Engineer: The target is dihydroneopterin aldolase from Rubritalea: MNDKILVKRLRVPTYIGVPDEERAEQQELRLSLELTPIQGFEGLDDDIERAVNYYEVAQRVKCVALERPRKLIETLGEEITAMILSEFAVQEVVLEIEKYILPDTDWVGLRMMRKK

The starting design is a 65-residue minibinder: SRYLRILEEFENPDLKEMYAVLLMMLQKLERKRASGEELSEQEQRKYESVKRSMDRLEKWQVENQ

Modelled complex:
């Protein structure tokens, strides 16, 4: 399956970081998603109920990120990818997280892939 | 109803928006169930996860607002 739904650099507020002081202050991460749907785009019949709703995916990502603090972006990534595979008709998700914490680089982060 | 009263009490706009979104998702699934349709396994997982997220946001609001 080569069909992908893309969400590029979604602004995601969250409470994250190993130091307590960092984690107490809200940060804005950027999250990018590549979603491989279980059903390809052919056969959707222009029906939103047949498609993977990327608006709902983006909103659920924000909900997961905001509903509790975390120390590690790896932990956030595991929970977001698991949520997507559990709640949406997606068979593979690629996630990239950008965190803006170090002065000498534009961002640090992760890239991960999970399959059903 | 109870959910609307809770929503009204959020002071943090990001949390308020997320609670409103979760409520809309919950209501969509509840209407499907009320019409006599069964939720798929995926829809049931979404329902439970949405409820859990709403509970977490409610606790956060009580503890931090």
């Amino acid at each position: 399956m080569n069909d992908k739904i893309l969400v590029k650099r979604l602004r995601v507020p969250t409470y994250i970081g190993v130091p307590d002081e960092e984690r107490a202050e809200q940060q804005e991460l950027r999250l990018s998603l590549e979603l491989t749907p279980i059903q390809g785009f052919e056969g959707l019949d222009d029906d939103i109920e047949r498609a993977v709703n990327y608006y709902e995916v983006a909103q659920r990502v924000k909900c997961v990120a905001l509903e509790r603090p975390r120390k590690l972006i790896e932990t956030l990534g595991e929970e977001i990818t698991a949520m997507i595979l559990s709640e949406f008709a997606v068979q593979e998700v690629v996630l990239e997280i950008e965190k803006y914490i170090l002065p000498d680089t534009d961002w640090v982060g992760l890239r991960m892939m999970r399959k059903k | 109803s109870r959910y609307l009263r809770i929503l009204e009490e959020f002071e943090n706009p990001d949390l308020k928006e997320m609670y409103a979104v979760l409520l809309m998702m919950l209501q969509k699934l509840e209407r499907k169930r009320a019409s006599g349709e069964e939720l798929s396994e995926q829809e049931q997982r979404k329902y439970e996860s949405v409820k859990r997220s709403m509970d977490r946001l409610e606790k956060w609001q009580v503890e931090n607002q």

Where do they meet?

Analyst: The binder's second and third helices lie against a mostly helical patch of the target, including Glu56, Arg60, Cys63, Leu66, Glu67, Ser86 and Glu87, with loop residues such as Gln26 and Phe88 at the edges. Every structure and outcome here comes from a computed prediction, with nothing measured.

Engineer: Each round edits the best design so far, the incumbent. First comes tyrosine in place of the binder's Lys46, which in helix 3 forms a salt bridge with the target's Glu56 and touches Glu87 and Phe88. My colleague expects poorer binding. Do you agree?

Analyst: Yes, it is predicted to bind worse, so Lys46 stays. Tyrosine hydrogen-bonds to Glu56, keeps the other contacts and adds Arg60. Perhaps the stiff ring fits less comfortably than a flexible chain.

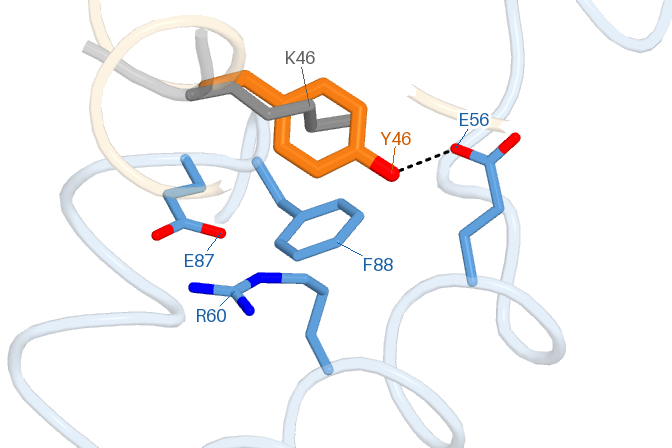
Tyrosine in place of Lys46 near Glu56, Arg60, Glu87 and Phe88, with the old side chain gray, the new one orange and target residues blue. Dashes in these pictures mark polar contacts in a single prediction; the text goes by what most predictions agree on, which may be fewer bonds.

Engineer: Next, in helix 3, lysine in place of Ser53 and aspartate in place of Leu57. The serine hydrogen-bonds to the target's Arg60 and Glu67, and the leucine rests against Glu67. Keep or drop?

Analyst: Drop them; predicted binding suffers. Lys53 touches Glu67 without either hydrogen bond, Asp57 makes no lasting contact, and the binder's Arg56 loses its salt bridge to Glu67. An aspartate near that glutamate may be repelled, but either edit could be responsible.

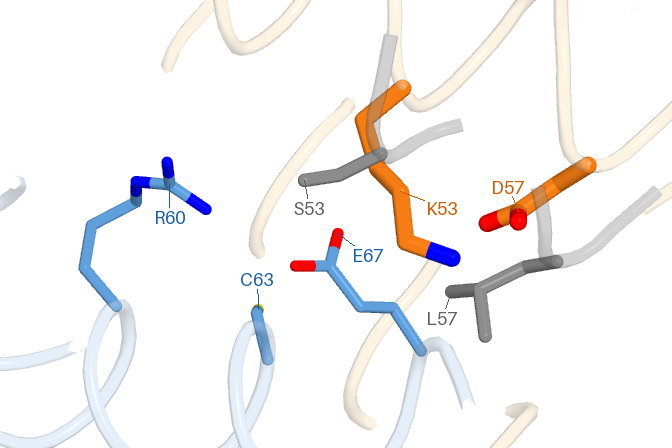
Lysine in place of Ser53 and aspartate in place of Leu57, near Arg60, Cys63 and Glu67.

Engineer: In helix 2, asparagine in place of both Met25 and Lys28. The methionine lies against the target's Glu56 and Arg60, and the lysine pairs with Glu49 and Glu56. Tightened or loosened?

Analyst: Greatly loosened, in the model, so both are discarded. Neither asparagine holds a contact, and the binder's Ser53 loses its bond to Arg60. The shorter side chains probably cannot span the gap.

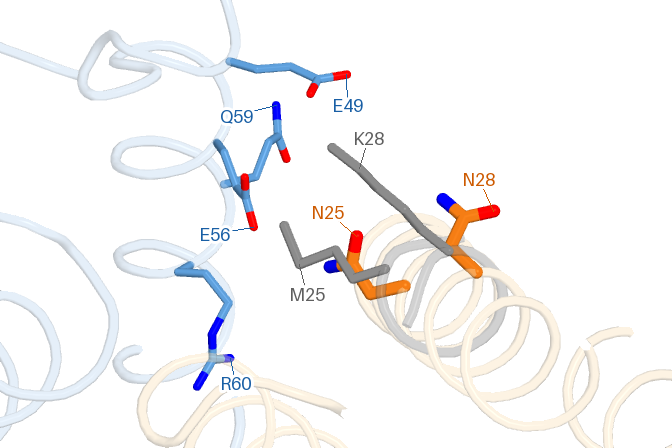
Asparagine in place of Met25 and Lys28, near Glu49, Glu56 and Arg60.

Engineer: Take arginine in place of Leu22, which touches the target's Cys63 from helix 2, and proline in place of Val50, which touches Arg60 from helix 3. Would that bind less well?

Analyst: Far less well, by prediction, and the incumbent stands. The binder cannot be placed reliably, so there are no new contacts to read. Proline tends to break helices, and arginine would bring positive charge near Arg60; either might be the cause.

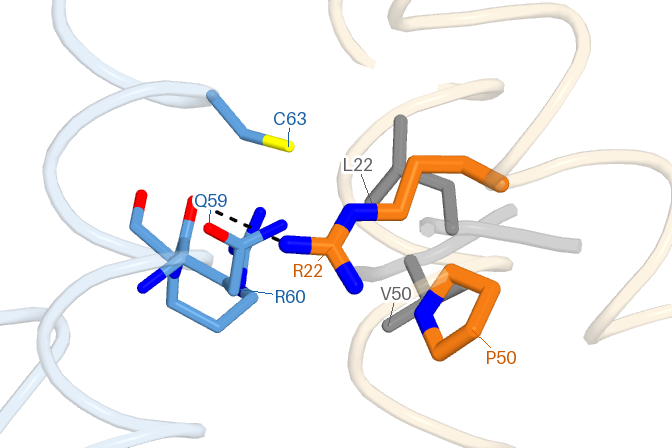
Arginine in place of Leu22 and proline in place of Val50, near Gln59, Arg60 and Cys63.

Engineer: Now methionine in place of Leu57, the helix 3 residue against the target's Glu67. My colleague suspects weaker binding. Is that so?

Analyst: No, it is predicted to bind far more strongly and becomes the incumbent. Met57 keeps Glu67 and also reaches Cys63, while the binder's Trp60 settles against the target's Pro69. A longer, unbranched nonpolar chain seems to fit this surface better. The gain comes despite the binder's Lys28 losing its salt bridge to Glu56.

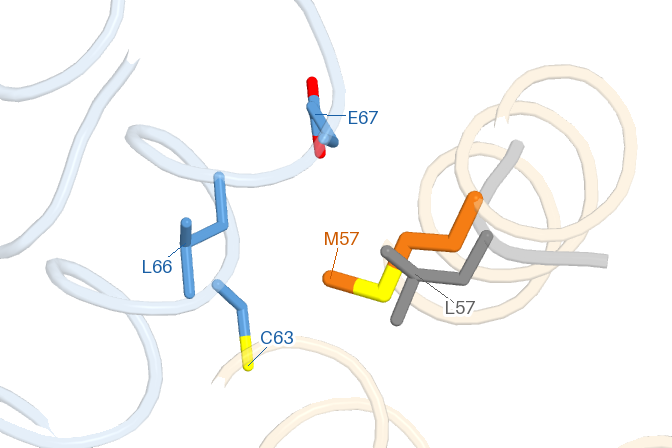
Methionine in place of Leu57, near Cys63, Leu66 and Glu67.

Engineer: The binder's Asn12, in a loop, hydrogen-bonds to the target's Tyr15 and Gln26. Would you keep leucine in place of Asn12?

Analyst: Drop it; computed binding falls sharply. Leucine only grazes Tyr15, and the binder's Asp14 loses contact with the target's Pro13. Leucine's side chain cannot hydrogen-bond, so this edge probably loses a polar anchor.

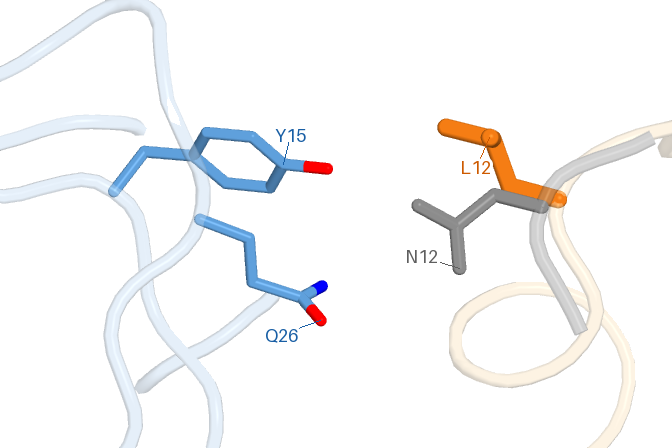
Leucine in place of Asn12, near Tyr15 and Gln26.

Engineer: Gln42, in helix 3, touches the target's Glu87 and Phe88 and hydrogen-bonds to the Phe88 backbone. Does asparagine in place of Gln42 tighten or loosen binding?

Analyst: Seemingly neither, in the prediction, so Gln42 remains. Asparagine makes the same contacts, suggesting that an amide one carbon shorter can do the job.

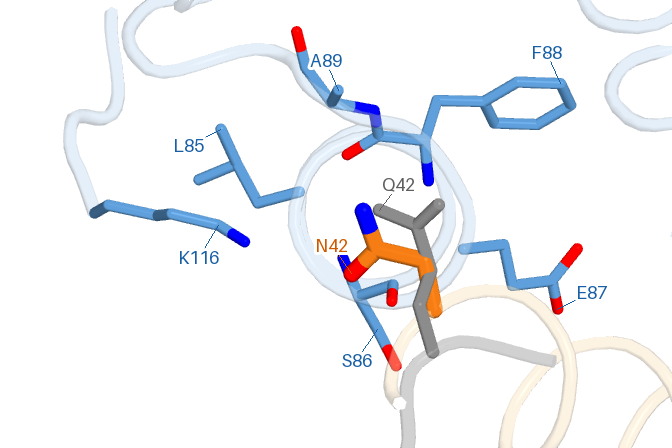
Asparagine in place of Gln42, near Glu87 and Phe88.

Engineer: Further along helix 3, Trp60 lies against the target's Tyr15 and Pro69. With phenylalanine in place of Trp60, would the design bind less well?

Analyst: No, it is expected to bind better, and it takes over as incumbent. Phenylalanine touches the same residues, so the contacts don't explain the gain. The smaller ring may simply sit more easily there.

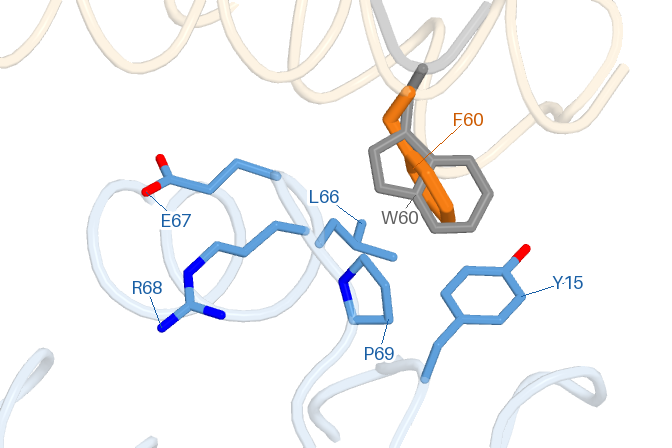
Phenylalanine in place of Trp60, near Tyr15 and Pro69.

Engineer: Next, glutamine in place of Asp14 and lysine in place of Met57. From helix 2, Asp14 touches the target's Pro13 and hydrogen-bonds to Gln26; Met57 lies against Cys63 and Glu67. My colleague thinks binding weakens. Your view?

Analyst: The prediction agrees, by a wide margin, so neither is kept. Gln14 still bonds to Gln26 and touches Leu66, and Lys57 trades the Cys63 contact for a salt bridge with Glu67. Meanwhile the binder's Asn12 loses both hydrogen bonds and its Leu15 leaves Leu66. Those losses may outweigh the new charge pair, though the edits can't be separated.

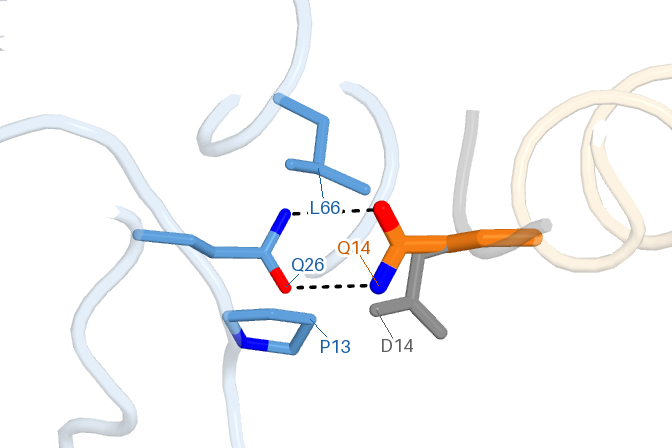
Glutamine in place of Asp14, near Pro13, Gln26 and Leu66.

Engineer: Tyrosine in place of Lys46 returns, on the present incumbent, where the lysine pairs with the target's Glu56 and touches Glu87. Keep or drop?

Analyst: Drop it; modelled binding suffers again. Tyrosine lies against Arg60 and Glu87 with no bond to Glu56, and the binder's Leu22 loses contact with Arg60. The ring may be crowding that arginine.

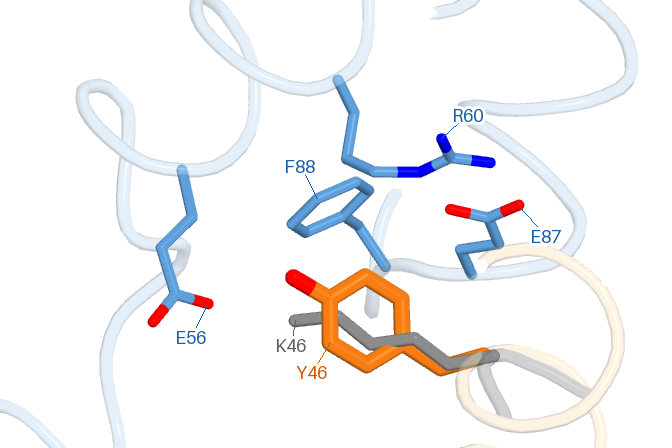
Tyrosine in place of Lys46, near Glu56, Arg60 and Glu87.

Engineer: With asparagine in place of Lys46, starting from the same Glu56 and Glu87 contacts, is binding tightened or loosened?

Analyst: Loosened, by the look of the model, so lysine stays. Asparagine touches Glu87 and hydrogen-bonds to its backbone but misses Glu56. Bulk cannot be the trouble here; asparagine's poor fit in helices might contribute.

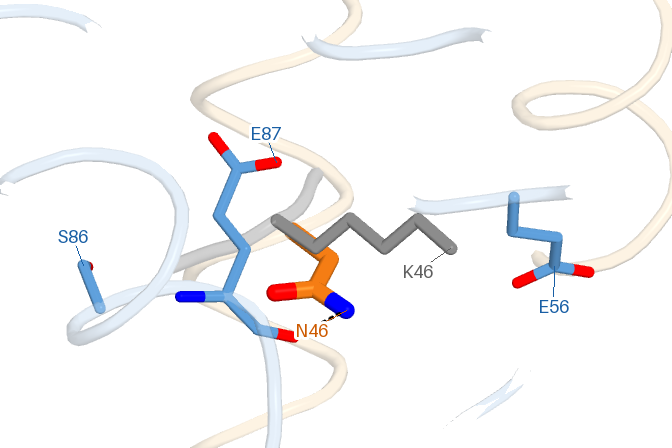
Asparagine in place of Lys46, near Glu56, Ser86 and Glu87.

Engineer: Consider glycine in place of Asp14, the residue that meets the target's Pro13 and Gln26. Would it bind less well than the incumbent?

Analyst: Yes, much less well by prediction, and it is set aside. Glycine loses both contacts and just brushes Leu66, while the binder's Asn12 again loses its bond to Gln26. Since that also happens in the variant carrying Gln14, the aspartate probably helps hold the neighboring loop in position.

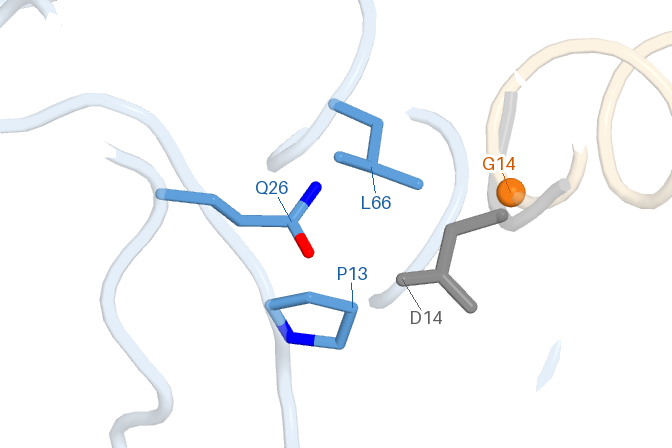
Glycine in place of Asp14, near Pro13, Gln26 and Leu66.

Engineer: Now threonine in place of Lys46, the partner of the target's Glu56 and Glu87. My colleague expects poorer binding. Is that true?

Analyst: No, predicted binding is comparable, and the incumbent is unchanged. Threonine has no salt bridge and hardly reaches Glu87. Losing that bridge therefore can't by itself account for the tyrosine and asparagine results, and the contacts don't show why threonine is tolerated.

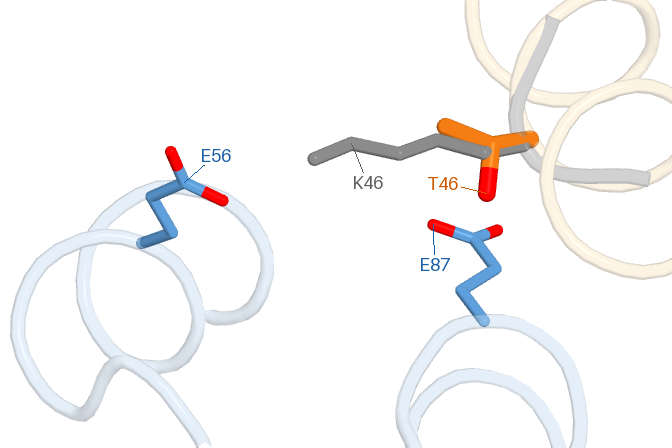
Threonine in place of Lys46, near Glu56 and Glu87.

Engineer: In helix 3, alanine in place of Val50 and glutamine in place of Arg56. The valine touches the target's Arg60; the arginine forms a salt bridge with Glu67 but sits near the target's Arg68. Keep or drop?

Analyst: Either way; computed binding hardly shifts, so the incumbent stays. Ala50 makes no consistent contact, and Gln56 still touches Glu67. Losing an attraction and a repulsion together may roughly cancel, and the valine's contact looks dispensable in this pairing.

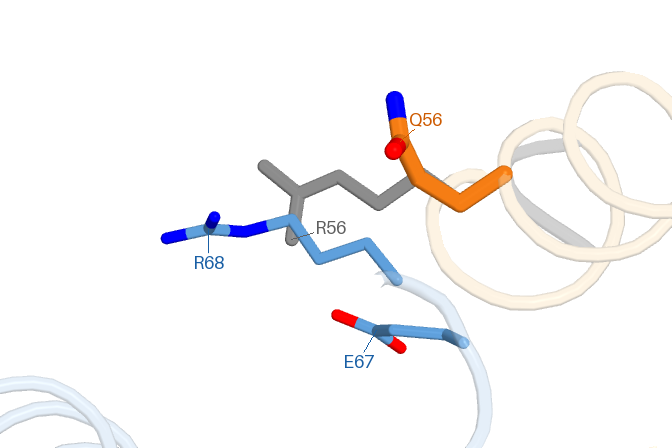
Glutamine in place of Arg56, near Glu67 and Arg68.

Engineer: Next, asparagine in place of Leu22 and serine in place of Arg45. The leucine touches the target's Arg60 and Cys63. The arginine, in helix 3, hydrogen-bonds to Ser86's side chain and backbone, close to the positive Lys116. Tightened or loosened?

Analyst: Neither, as modelled, so these aren't carried forward. Asn22 keeps Cys63 and hydrogen-bonds to Arg60. Ser45 keeps the side-chain bond to Ser86 and removes the like charge near Lys116. Elsewhere, the binder's Met18 leaves Leu66 and Ser49 loses its bond to Arg60, so gains and losses may balance.

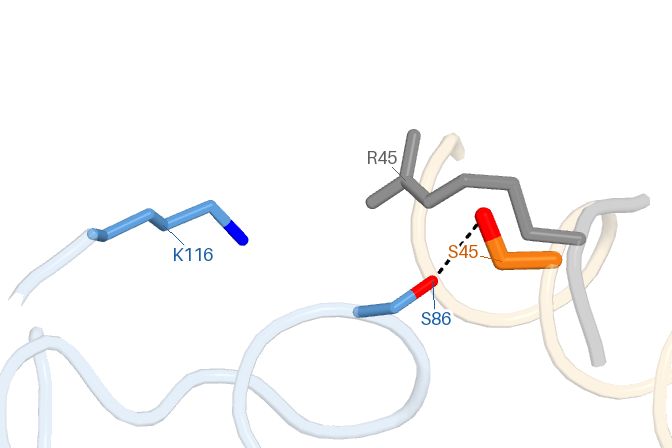
Serine in place of Arg45, near Ser86 and Lys116.

Engineer: Take glutamine in place of Leu15, which touches the target's Leu66 from helix 2, and asparagine in place of Arg45, with its bonds to Ser86 and its neighbor Lys116. Would that bind less well?

Analyst: No, it is predicted to bind better and becomes the incumbent. Gln15 still touches Leu66, and Asn45 keeps both bonds to Ser86 with no charge facing Lys116. The binder's Met57 also reaches Leu66, and Phe60 reaches Glu67. Easing repulsion while preserving both bonds is a plausible reason, but neither edit appears alone, so neither can take the credit.

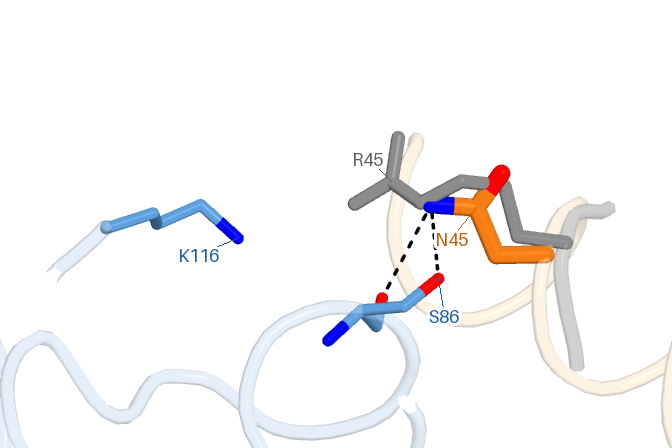
Asparagine in place of Arg45, near Ser86 and Lys116.

Engineer: Which design is best overall?

Analyst: That last one, carrying Gln15, Asn45, Met57 and Phe60. Its interface is confidently modelled, and it is predicted to bind far better than the start: SRYLRILEEFENPDQKEMYAVLLMMLQKLERKRASGEELSEQEQNKYESVKRSMDRMEKFQVENQ

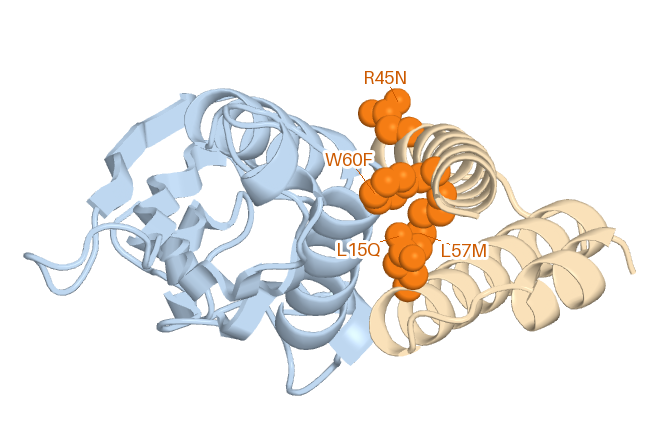
The whole final complex, with the target pale blue, the binder pale orange and side chains that differ from the start as orange spheres.

Engineer: So what does this target want from a binder?

Analyst: The predictions favor a flexible nonpolar chain at binder position 57, with methionine against the target's Leu66 and Glu67, and phenylalanine over tryptophan at 60, against Tyr15 and Pro69. They also favor the polar pair Asn12 and Asp14 beside the target's Gln26.

Across the middle, the binder's Met18, Val21, Leu22 and Met25 cover the target helix, while Ser49 and Ser53 hydrogen-bond to Arg60, though none is edited alone. Toward the target's Ser86 and Phe88, neutral amides suit binder positions 42 and 45, the latter judged only alongside Gln15. Position 46 accepts lysine or threonine.

The predictions argue against leucine at 12, glycine at 14, and tyrosine or asparagine at 46. On evidence from paired edits only, they also discourage charge at 57, lysine at 53, shortening 25 and 28 together, and arginine at 22 with proline at 50.